Target, a CoA-binding domain-containing protein from Chloroflexota: MSKIKELVETPHTFAVVGVSQDKSKYGYELFEVLTKHGHTVMPVNPKYNNIEDCACYPSLAALPKVPDAVISAISPAAAEQLAETCADLHMPVLWMPPGTDSAEAIEVCKQKNLHAIYDICPVFVLKLPRERWTELP

Starting binder, a nanobody: QVQLVESGGGLVQAGGSLRLSCAASGSVLRSFGNGWYRQAPGKQRELVAAIIGENLTYYADSVKGRFTLSRDNAKNTVYLQMNSLKPEDTAVYYCNVFKGTYYWGQGTQVTVSS

In silico complex, binder last:
């Protein structure tokens, strides 16, 4: 079974790095779409204390528990360090949607045995009809 | 940023064919989830076809077997070959790419007359 299908089929917990209070930004859309599909989101952004009524954490190290996956909504320039941090914290999965990944970050994931997802956007996945999730790679 | 240039729409008789093209700047079309949406008047925009894996393409049930999505990575272009067109395929067709944010083409009108 694909890791993507596994993560989206049933409720899971995601840390989203770079969530914004700005509803026009991708980070907020990730927060909103994941929540609407029954997932728990732990927003991570040192700029905010909360997103809506949800606590927002200053760093991955500050999270109250290990998420099932970390999703990046930050620039690819930060991706290598994010991958290093995820590996150091023993995160099970790092999901870097297109435009947030880098070759260096992907290589860190490979060398540290951190499962990386980097070629598809989780919002796109969740907008597919559920009966089509069997077609996910 | 990403620029998308759509072409290939037009008026066609039922049973006819059209080929839509979406040319993107750079190599952004190599990622998955890129493809085509359409919006008929008074209807919500719907996903028509998208590349969802290296050898895997999603098609809406209404177009499966009639439409073929392909990608030319050298030209950074995605094509939608539309065969056996029906009046219900009449819509504005939009190319969509995600790279950090969403990019949409301008839309191209496809009109299928009976």
């Amino acid at each position: 079974m694909s890791k993507i299908k596994e993560l989206v089929e049933t409720p899971h917990t995601f840390a989203v790095v770079g969530v914004s209070q700005d509803k026009s930004k991708y980070g907020y859309e990730l927060f909103e779409v994941l929540t609407k599909h029954g997932h728990t989101v732990m927003p991570v952004n040192p700029k905010y204390n909360n997103i809506e009524d949800c606590a927002c954490y200053p760093s991955l190290a500050a999270l109250p528990k290990v998420p099932d996956a970390v999703i990046s909504a930050i620039s690819p320039a930060a991706a290598e360090q994010l991958a290093e941090t995820c590996a150091d914290l023993h995160m099970p999965v790092l999901w870097m949607p297109p435009g947030t990944d880098s070759a260096e970050a992907i290589e860190v994931c490979k060398q540290k045995n951190l499962h990386a997802i980097y070629d598809i956007c989780p919002v796109f996945v969740l907008k597919l009809p559920r009966e089509r999730w069997t077609e996910l790679p | 940023q990403v620029q998308l240039v759509e072409s290939g729409g037009g008026l066609v008789q039922a049973g006819g064919s059209l080929r839509l093209s979406c040319a993107a700047s750079g190599s952004v079309l190599r990622s998955f989830g890129n493809g085509w949406y359409r919006q008929a008047p008074g209807k919500q925009r719907e996903l028509v076809a998208a590349i969802i894996g290296e050898n895997l393409t999603y098609y809406a049930d209404s177009v499966k077997g009639r439409f073929t999505l392909s990608r030319d990575n050298a030209k950074n272009t995605v094509y939608l070959q539309m065969n056996s067109l029906k009046p219900e395929d009449t819509a504005v067709y939009y190319c969509n790419v995600f790279k950090g944010t969403y990019y949409w083409g301008q839309g191209t009108q496809v009109t299928v007359s009976s």

Residues are numbered sequentially along each chain, not by an antibody scheme. All structures and binding changes here come from computation, and none has been observed experimentally.

The site combines helices and loops. At the start, the binder's CDR3 meets target Tyr26, Glu29, Pro98 and Cys121, while CDR1 meets target Pro98, Asp119 and Ile120. CDR2 and nearby framework residues cover target Phe124, Leu128, Arg132 and Glu135. Each variant is built on the best design so far, the incumbent, and compared with it.

When you put Lys99Arg into the binder's CDR3, predicted affinity falls. The lysine only grazes target Pro98 and Gly99, whereas arginine rests against Gly99, and binder Arg30 gains a salt bridge to target Asp119. These apparent gains do not explain the decline, and the starting design remains the incumbent.

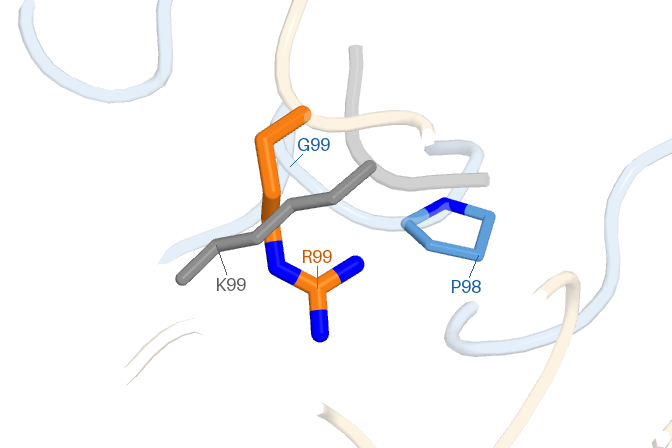
Lys99Arg beside target Pro98 and Gly99, with the old side chain gray, the new one orange and target residues blue. Only one of the repeated predictions is pictured each time, with dashes for its possible hydrogen bonds; the text follows the consensus of the predictions, so the two can differ.

After Ser31Asn + Lys99Arg, the binder is predicted to bind much more loosely, and the model cannot place it reliably. Ser31 in CDR1 normally sits against target Pro98. Since Lys99Arg alone is less damaging, the larger asparagine probably adds a penalty, perhaps by crowding the proline.

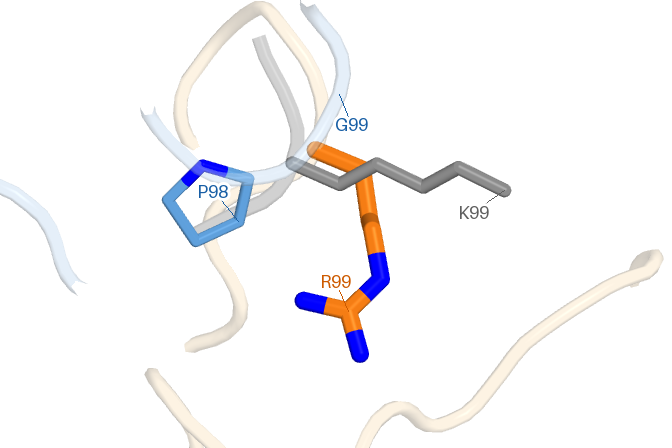
Lys99Arg with target Pro98 and Gly99.

Once Leu56Val is in CDR2, predicted affinity is higher. Leucine lies against target Glu135, while the shorter valine hardly reaches it. Less hydrocarbon beside a charged carboxylate may be an advantage, though the contacts alone do not establish why. This variant becomes the incumbent.

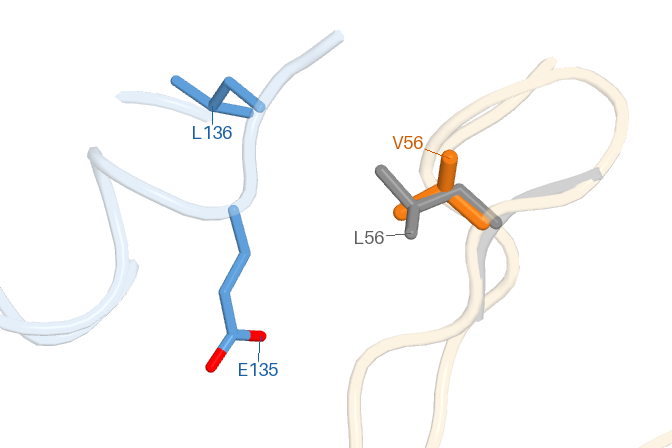
Leu56Val near target Glu135 and Leu136.

The predicted effect of Tyr102Phe in CDR3 is a large reduction in binding. Tyr102 both contacts target Glu29 and hydrogen-bonds to it. Phenylalanine keeps the ring but lacks the hydroxyl, and no dependable pose emerges, suggesting that the hydrogen bond matters in this background.

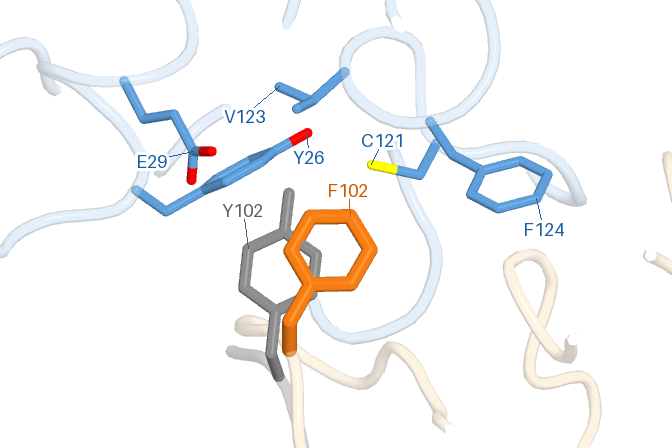
Tyr102Phe among target Tyr26, Glu29, Cys121, Val123 and Phe124.

Per the model, binding after Gly100Ile + Tyr102Ile moves sharply downward, leaving the binder's position uncertain. Gly100 in CDR3 makes a backbone hydrogen bond with target Pro98, and a branched side chain could disturb that close approach. Position 102 simultaneously loses its ring and hydroxyl, so the two effects cannot be separated.

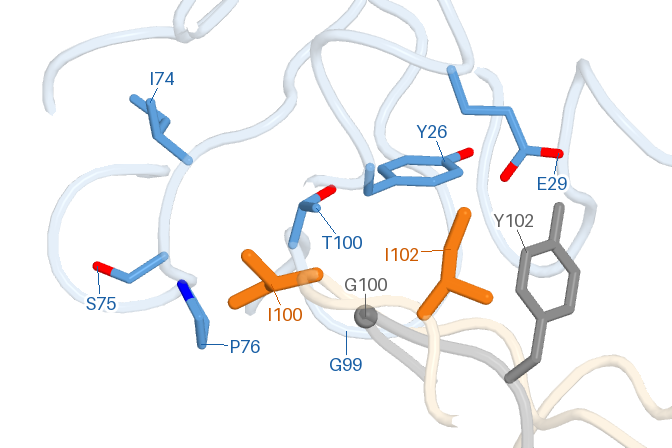
Gly100Ile + Tyr102Ile with target residues including Tyr26, Glu29 and Gly99.

When Ser31His + Phe98Val is introduced, predicted binding declines steeply and no convincing complex forms. The binder's Phe98, in CDR3, lies against target Tyr26, Pro97, Pro98 and Cys121, a largely nonpolar patch that valine is probably too small to span. Histidine also adds bulk beside target Pro98, so either substitution could contribute.

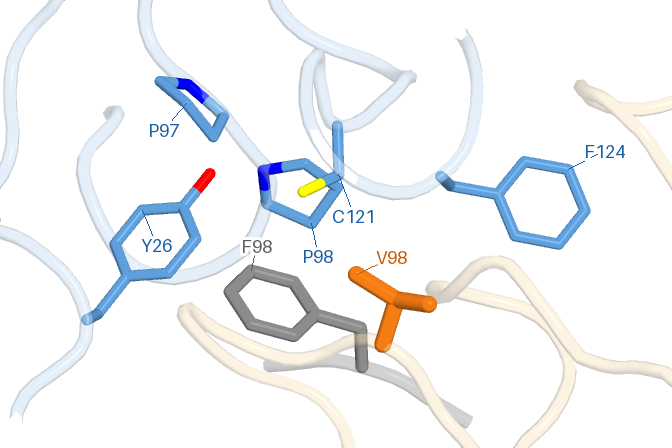
Phe98Val facing target Tyr26, Pro97, Pro98, Cys121 and Phe124.

Put Thr101Glu + Tyr102Phe into CDR3, and predicted affinity rises. Thr101 has no stable contact, but glutamate reaches target Tyr26, lying against it and hydrogen-bonding to its backbone. Phe102 gives up the hydrogen bond to target Glu29 yet now contacts Tyr26, Glu29, Cys121 and Val123. In CDR2, binder Ile52 also gains contact with target Leu128.

Tyr102Phe alone fares badly on the same incumbent, so Glu101 makes the difference, plausibly by providing a replacement polar anchor that lets the ring settle. Both substitutions are carried forward.

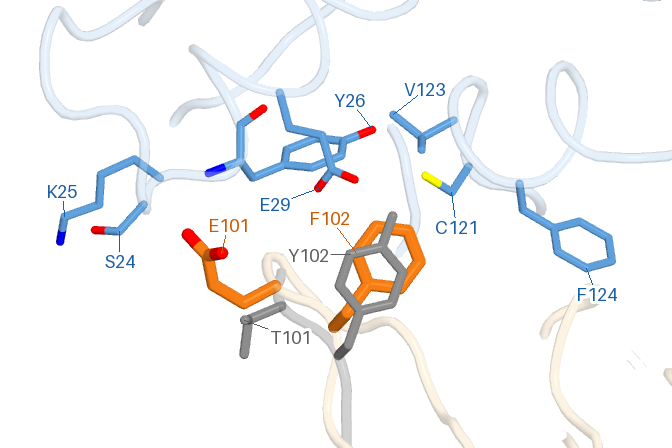
Thr101Glu + Tyr102Phe with target residues including Tyr26, Glu29, Cys121 and Val123.

With Ser31Val + Thr57Tyr, the binder is expected to bind more loosely. Valine preserves the contact with target Pro98. In CDR2, however, Thr57 has a backbone hydrogen bond to target Arg132, and tyrosine makes no lasting contact. A side chain can influence how the backbone sits, so this loss is a plausible cause, although valine may share responsibility.

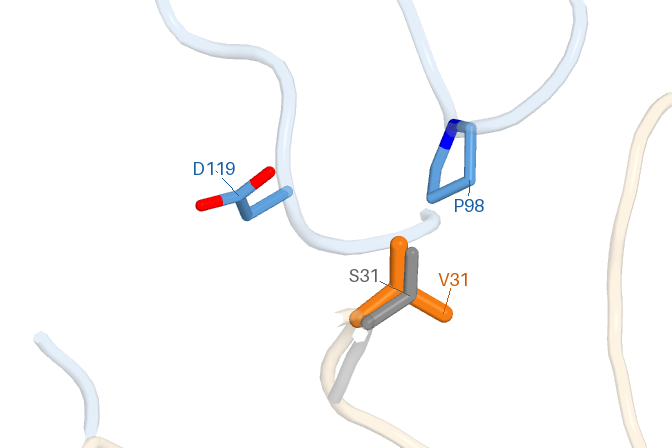
Ser31Val beside target Pro98 and Asp119.

Once Thr57Tyr + Phe98Met is in the sequence, expected affinity is far lower, and the pose becomes unreliable. Tyrosine again puts the bond to target Arg132 at risk. Methionine is hydrophobic, but its flexible chain may be a poor substitute for a flat ring against the target's Tyr26 and prolines. Neither substitution is isolated here.

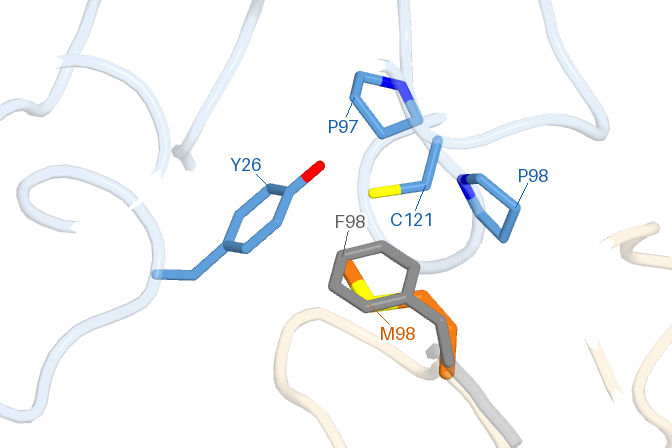
Phe98Met facing target Tyr26, Pro97, Pro98 and Cys121.

Glu101Asp greatly reduces predicted engagement of the target, and the model finds no trustworthy placement. Aspartate keeps the charge but is one methylene shorter. It may be unable to reach the backbone of target Tyr26 while also lying against that residue.

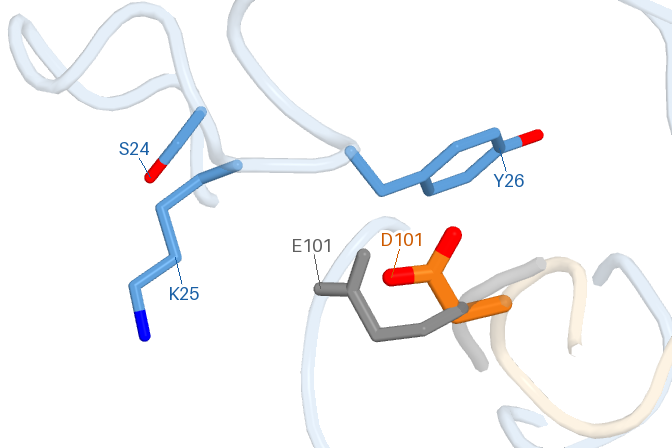
Glu101Asp, laid onto the incumbent's pose, near target Ser24, Lys25 and Tyr26.

Modelled binding after Glu101Phe moves far downward, again without a settled pose. Phenylalanine offers ample surface, but its side chain cannot make glutamate's hydrogen bond to target Tyr26. Taken with the threonine and aspartate results, this suggests that the position needs both reach and a hydrogen-bond acceptor.

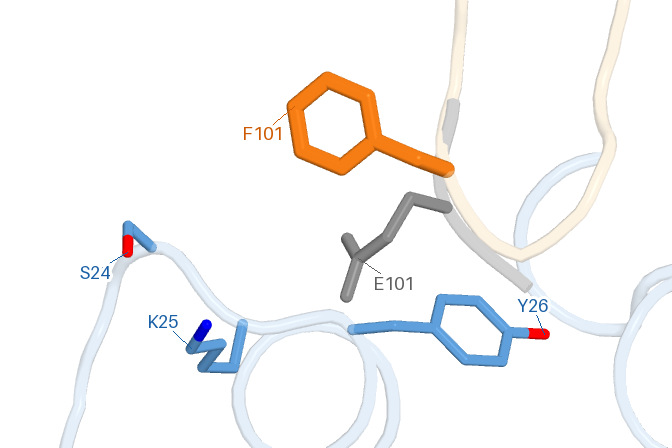
Glu101Phe near target Ser24, Lys25 and Tyr26.

When Phe32Tyr + Gly33Asn enters CDR1, predicted binding declines greatly. Phe32 makes a backbone hydrogen bond with target Asp119 and contacts Asp119, Ile120 and Pro137; tyrosine holds none of these. Gly33 only brushes target Phe124, whereas asparagine hydrogen-bonds to the backbones of target Asp119 and Cys121 and contacts Ile120, Cys121 and Phe124.

Further away, binder Glu101 gains target Lys25 and Phe102 gains target Phe124. However, binder Ser31 leaves target Pro98, and framework Leu47 and CDR2 Ala50 leave target Phe124. The binder appears to shift, with the new contacts failing to repay those lost.

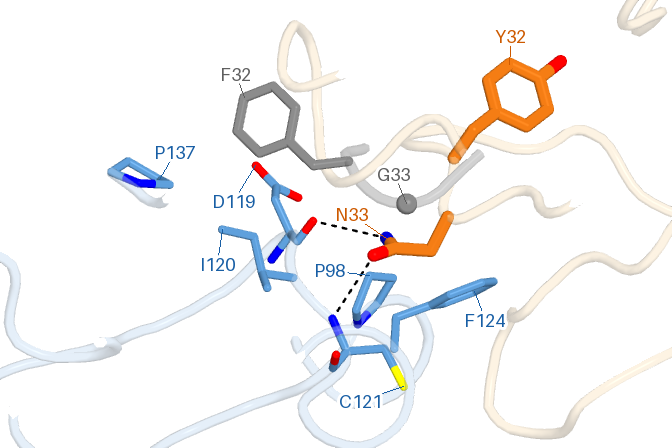
Phe32Tyr + Gly33Asn with target residues including Asp119, Ile120, Cys121 and Phe124.

When you put Tyr58Gln + Gly100Arg into the binder, predicted affinity falls a long way and the binding mode is unresolved. Tyr58 in CDR2 spreads across target Leu128, Pro129 and Arg132, a surface that glutamine probably covers less well. Arginine adds a long side chain where Gly100 meets the backbone of target Pro98. Either could be responsible.

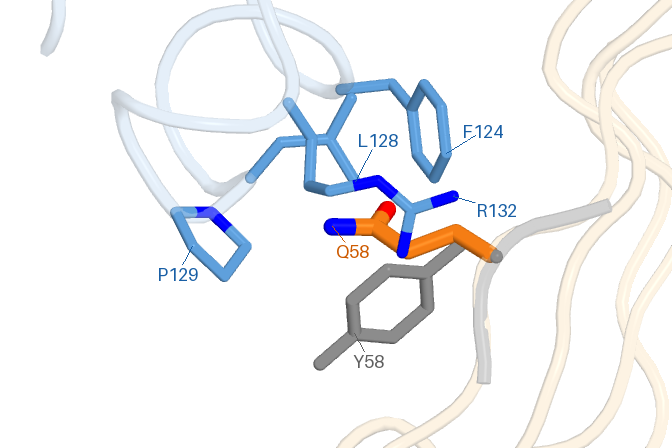
Tyr58Gln, laid onto the incumbent's pose, with target Phe124, Leu128, Pro129 and Arg132.

After Tyr59Leu + Lys99Arg, the binder is predicted to bind tighter. At position 59 in CDR2, tyrosine by now only skims target Arg132, and leucine does the same. Arg99 again rests against target Gly99, which lysine scarcely touches. Because Lys99Arg alone is unfavorable in the starting design, the gain may depend on Leu59 or on the intervening substitutions; the contacts do not settle this. The pair joins the incumbent.

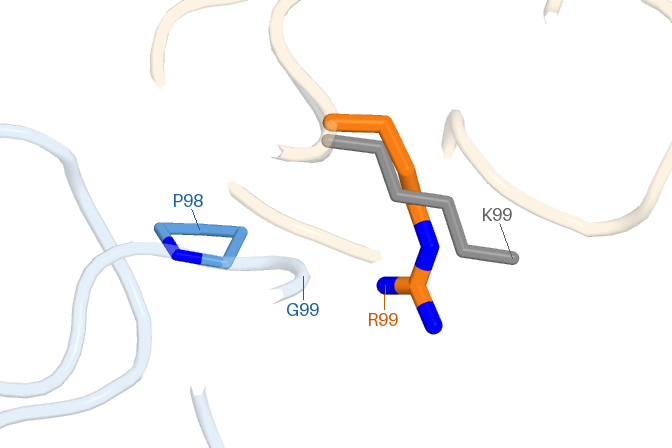
Lys99Arg beside target Pro98 and Gly99.

Once Val56Ile is in place, predicted affinity is much lower. Both residues contact target Glu135 in this background, so the contacts leave the size of the drop unexplained. Valine now outperforms both leucine and isoleucine, which suggests limited room for hydrocarbon here.

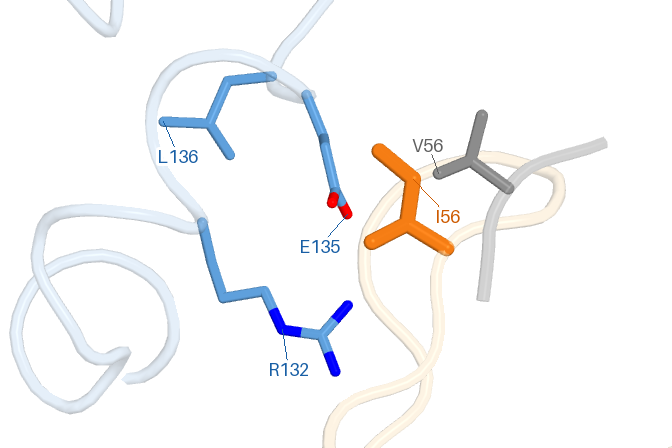
Val56Ile near target Arg132, Glu135 and Leu136.

The effect of Phe98Ile on modelled binding is a large reduction. Isoleucine keeps the contact with target Cys121 but loses Tyr26, Pro97 and Pro98. This substitution isolates position 98 and indicates that hydrophobicity alone is insufficient: the breadth of the ring seems to matter.

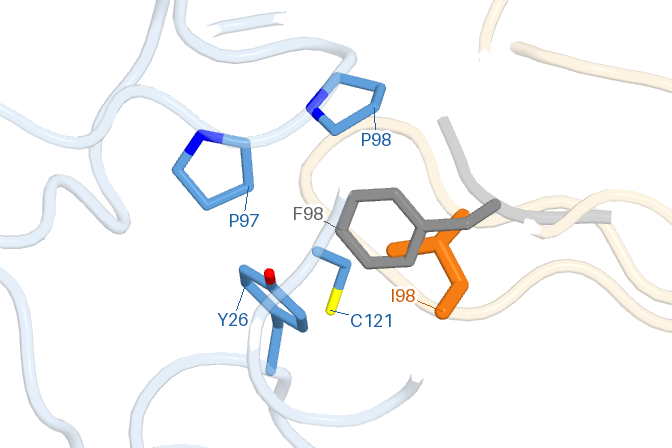
Phe98Ile facing target Tyr26, Pro97, Pro98 and Cys121.

The best design overall carries Leu56Val + Tyr59Leu + Lys99Arg + Thr101Glu + Tyr102Phe. It is predicted to bind far better than the start, with a confidently modelled interface.

Final binder: QVQLVESGGGLVQAGGSLRLSCAASGSVLRSFGNGWYRQAPGKQRELVAAIIGENVTYLADSVKGRFTLSRDNAKNTVYLQMNSLKPEDTAVYYCNVFRGEFYWGQGTQVTVSS

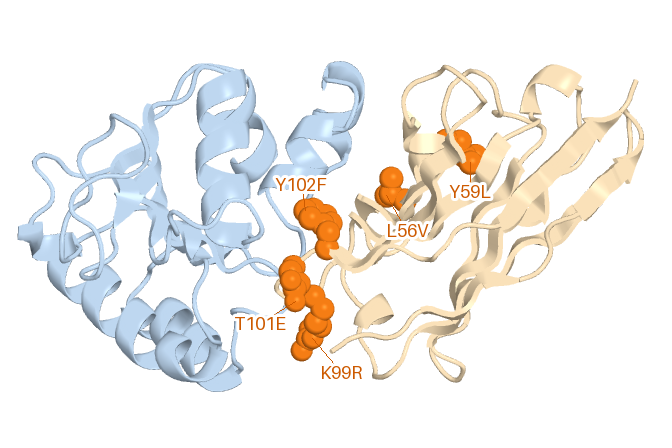
The final complex, with the target pale blue, the binder pale orange and side chains that differ from the start as orange spheres.

For this target, the predictions favor aromatic rings on its largely nonpolar patches. Binder Phe98 spans target Tyr26, Pro97, Pro98 and Cys121, and Phe102 adjoins it on Tyr26, Glu29, Cys121 and Val123. Binder Phe32 covers target Ile120 and Pro137, Tyr58 covers target Leu128 and Pro129, and the aliphatic Leu47, Ala50 and Ile52 surround target Phe124.

They also favor keeping the backbone hydrogen bonds from binder Phe32, Thr57 and Gly100 to target Asp119, Arg132 and Pro98, respectively. Phe102 is favored only with Glu101, although that glutamate's contacts with target Tyr26 are not evident in the final complex. Position 56 prefers a compact valine, and Arg99 is supported only alongside Leu59 in the later background.

The changes to avoid are an aliphatic residue at binder position 98, a shorter or nonpolar one at 101, and a larger one at 56. Added bulk at 31, 32, 33, 57 and 100 also accompanies weaker predicted binding, though that evidence comes only from paired substitutions.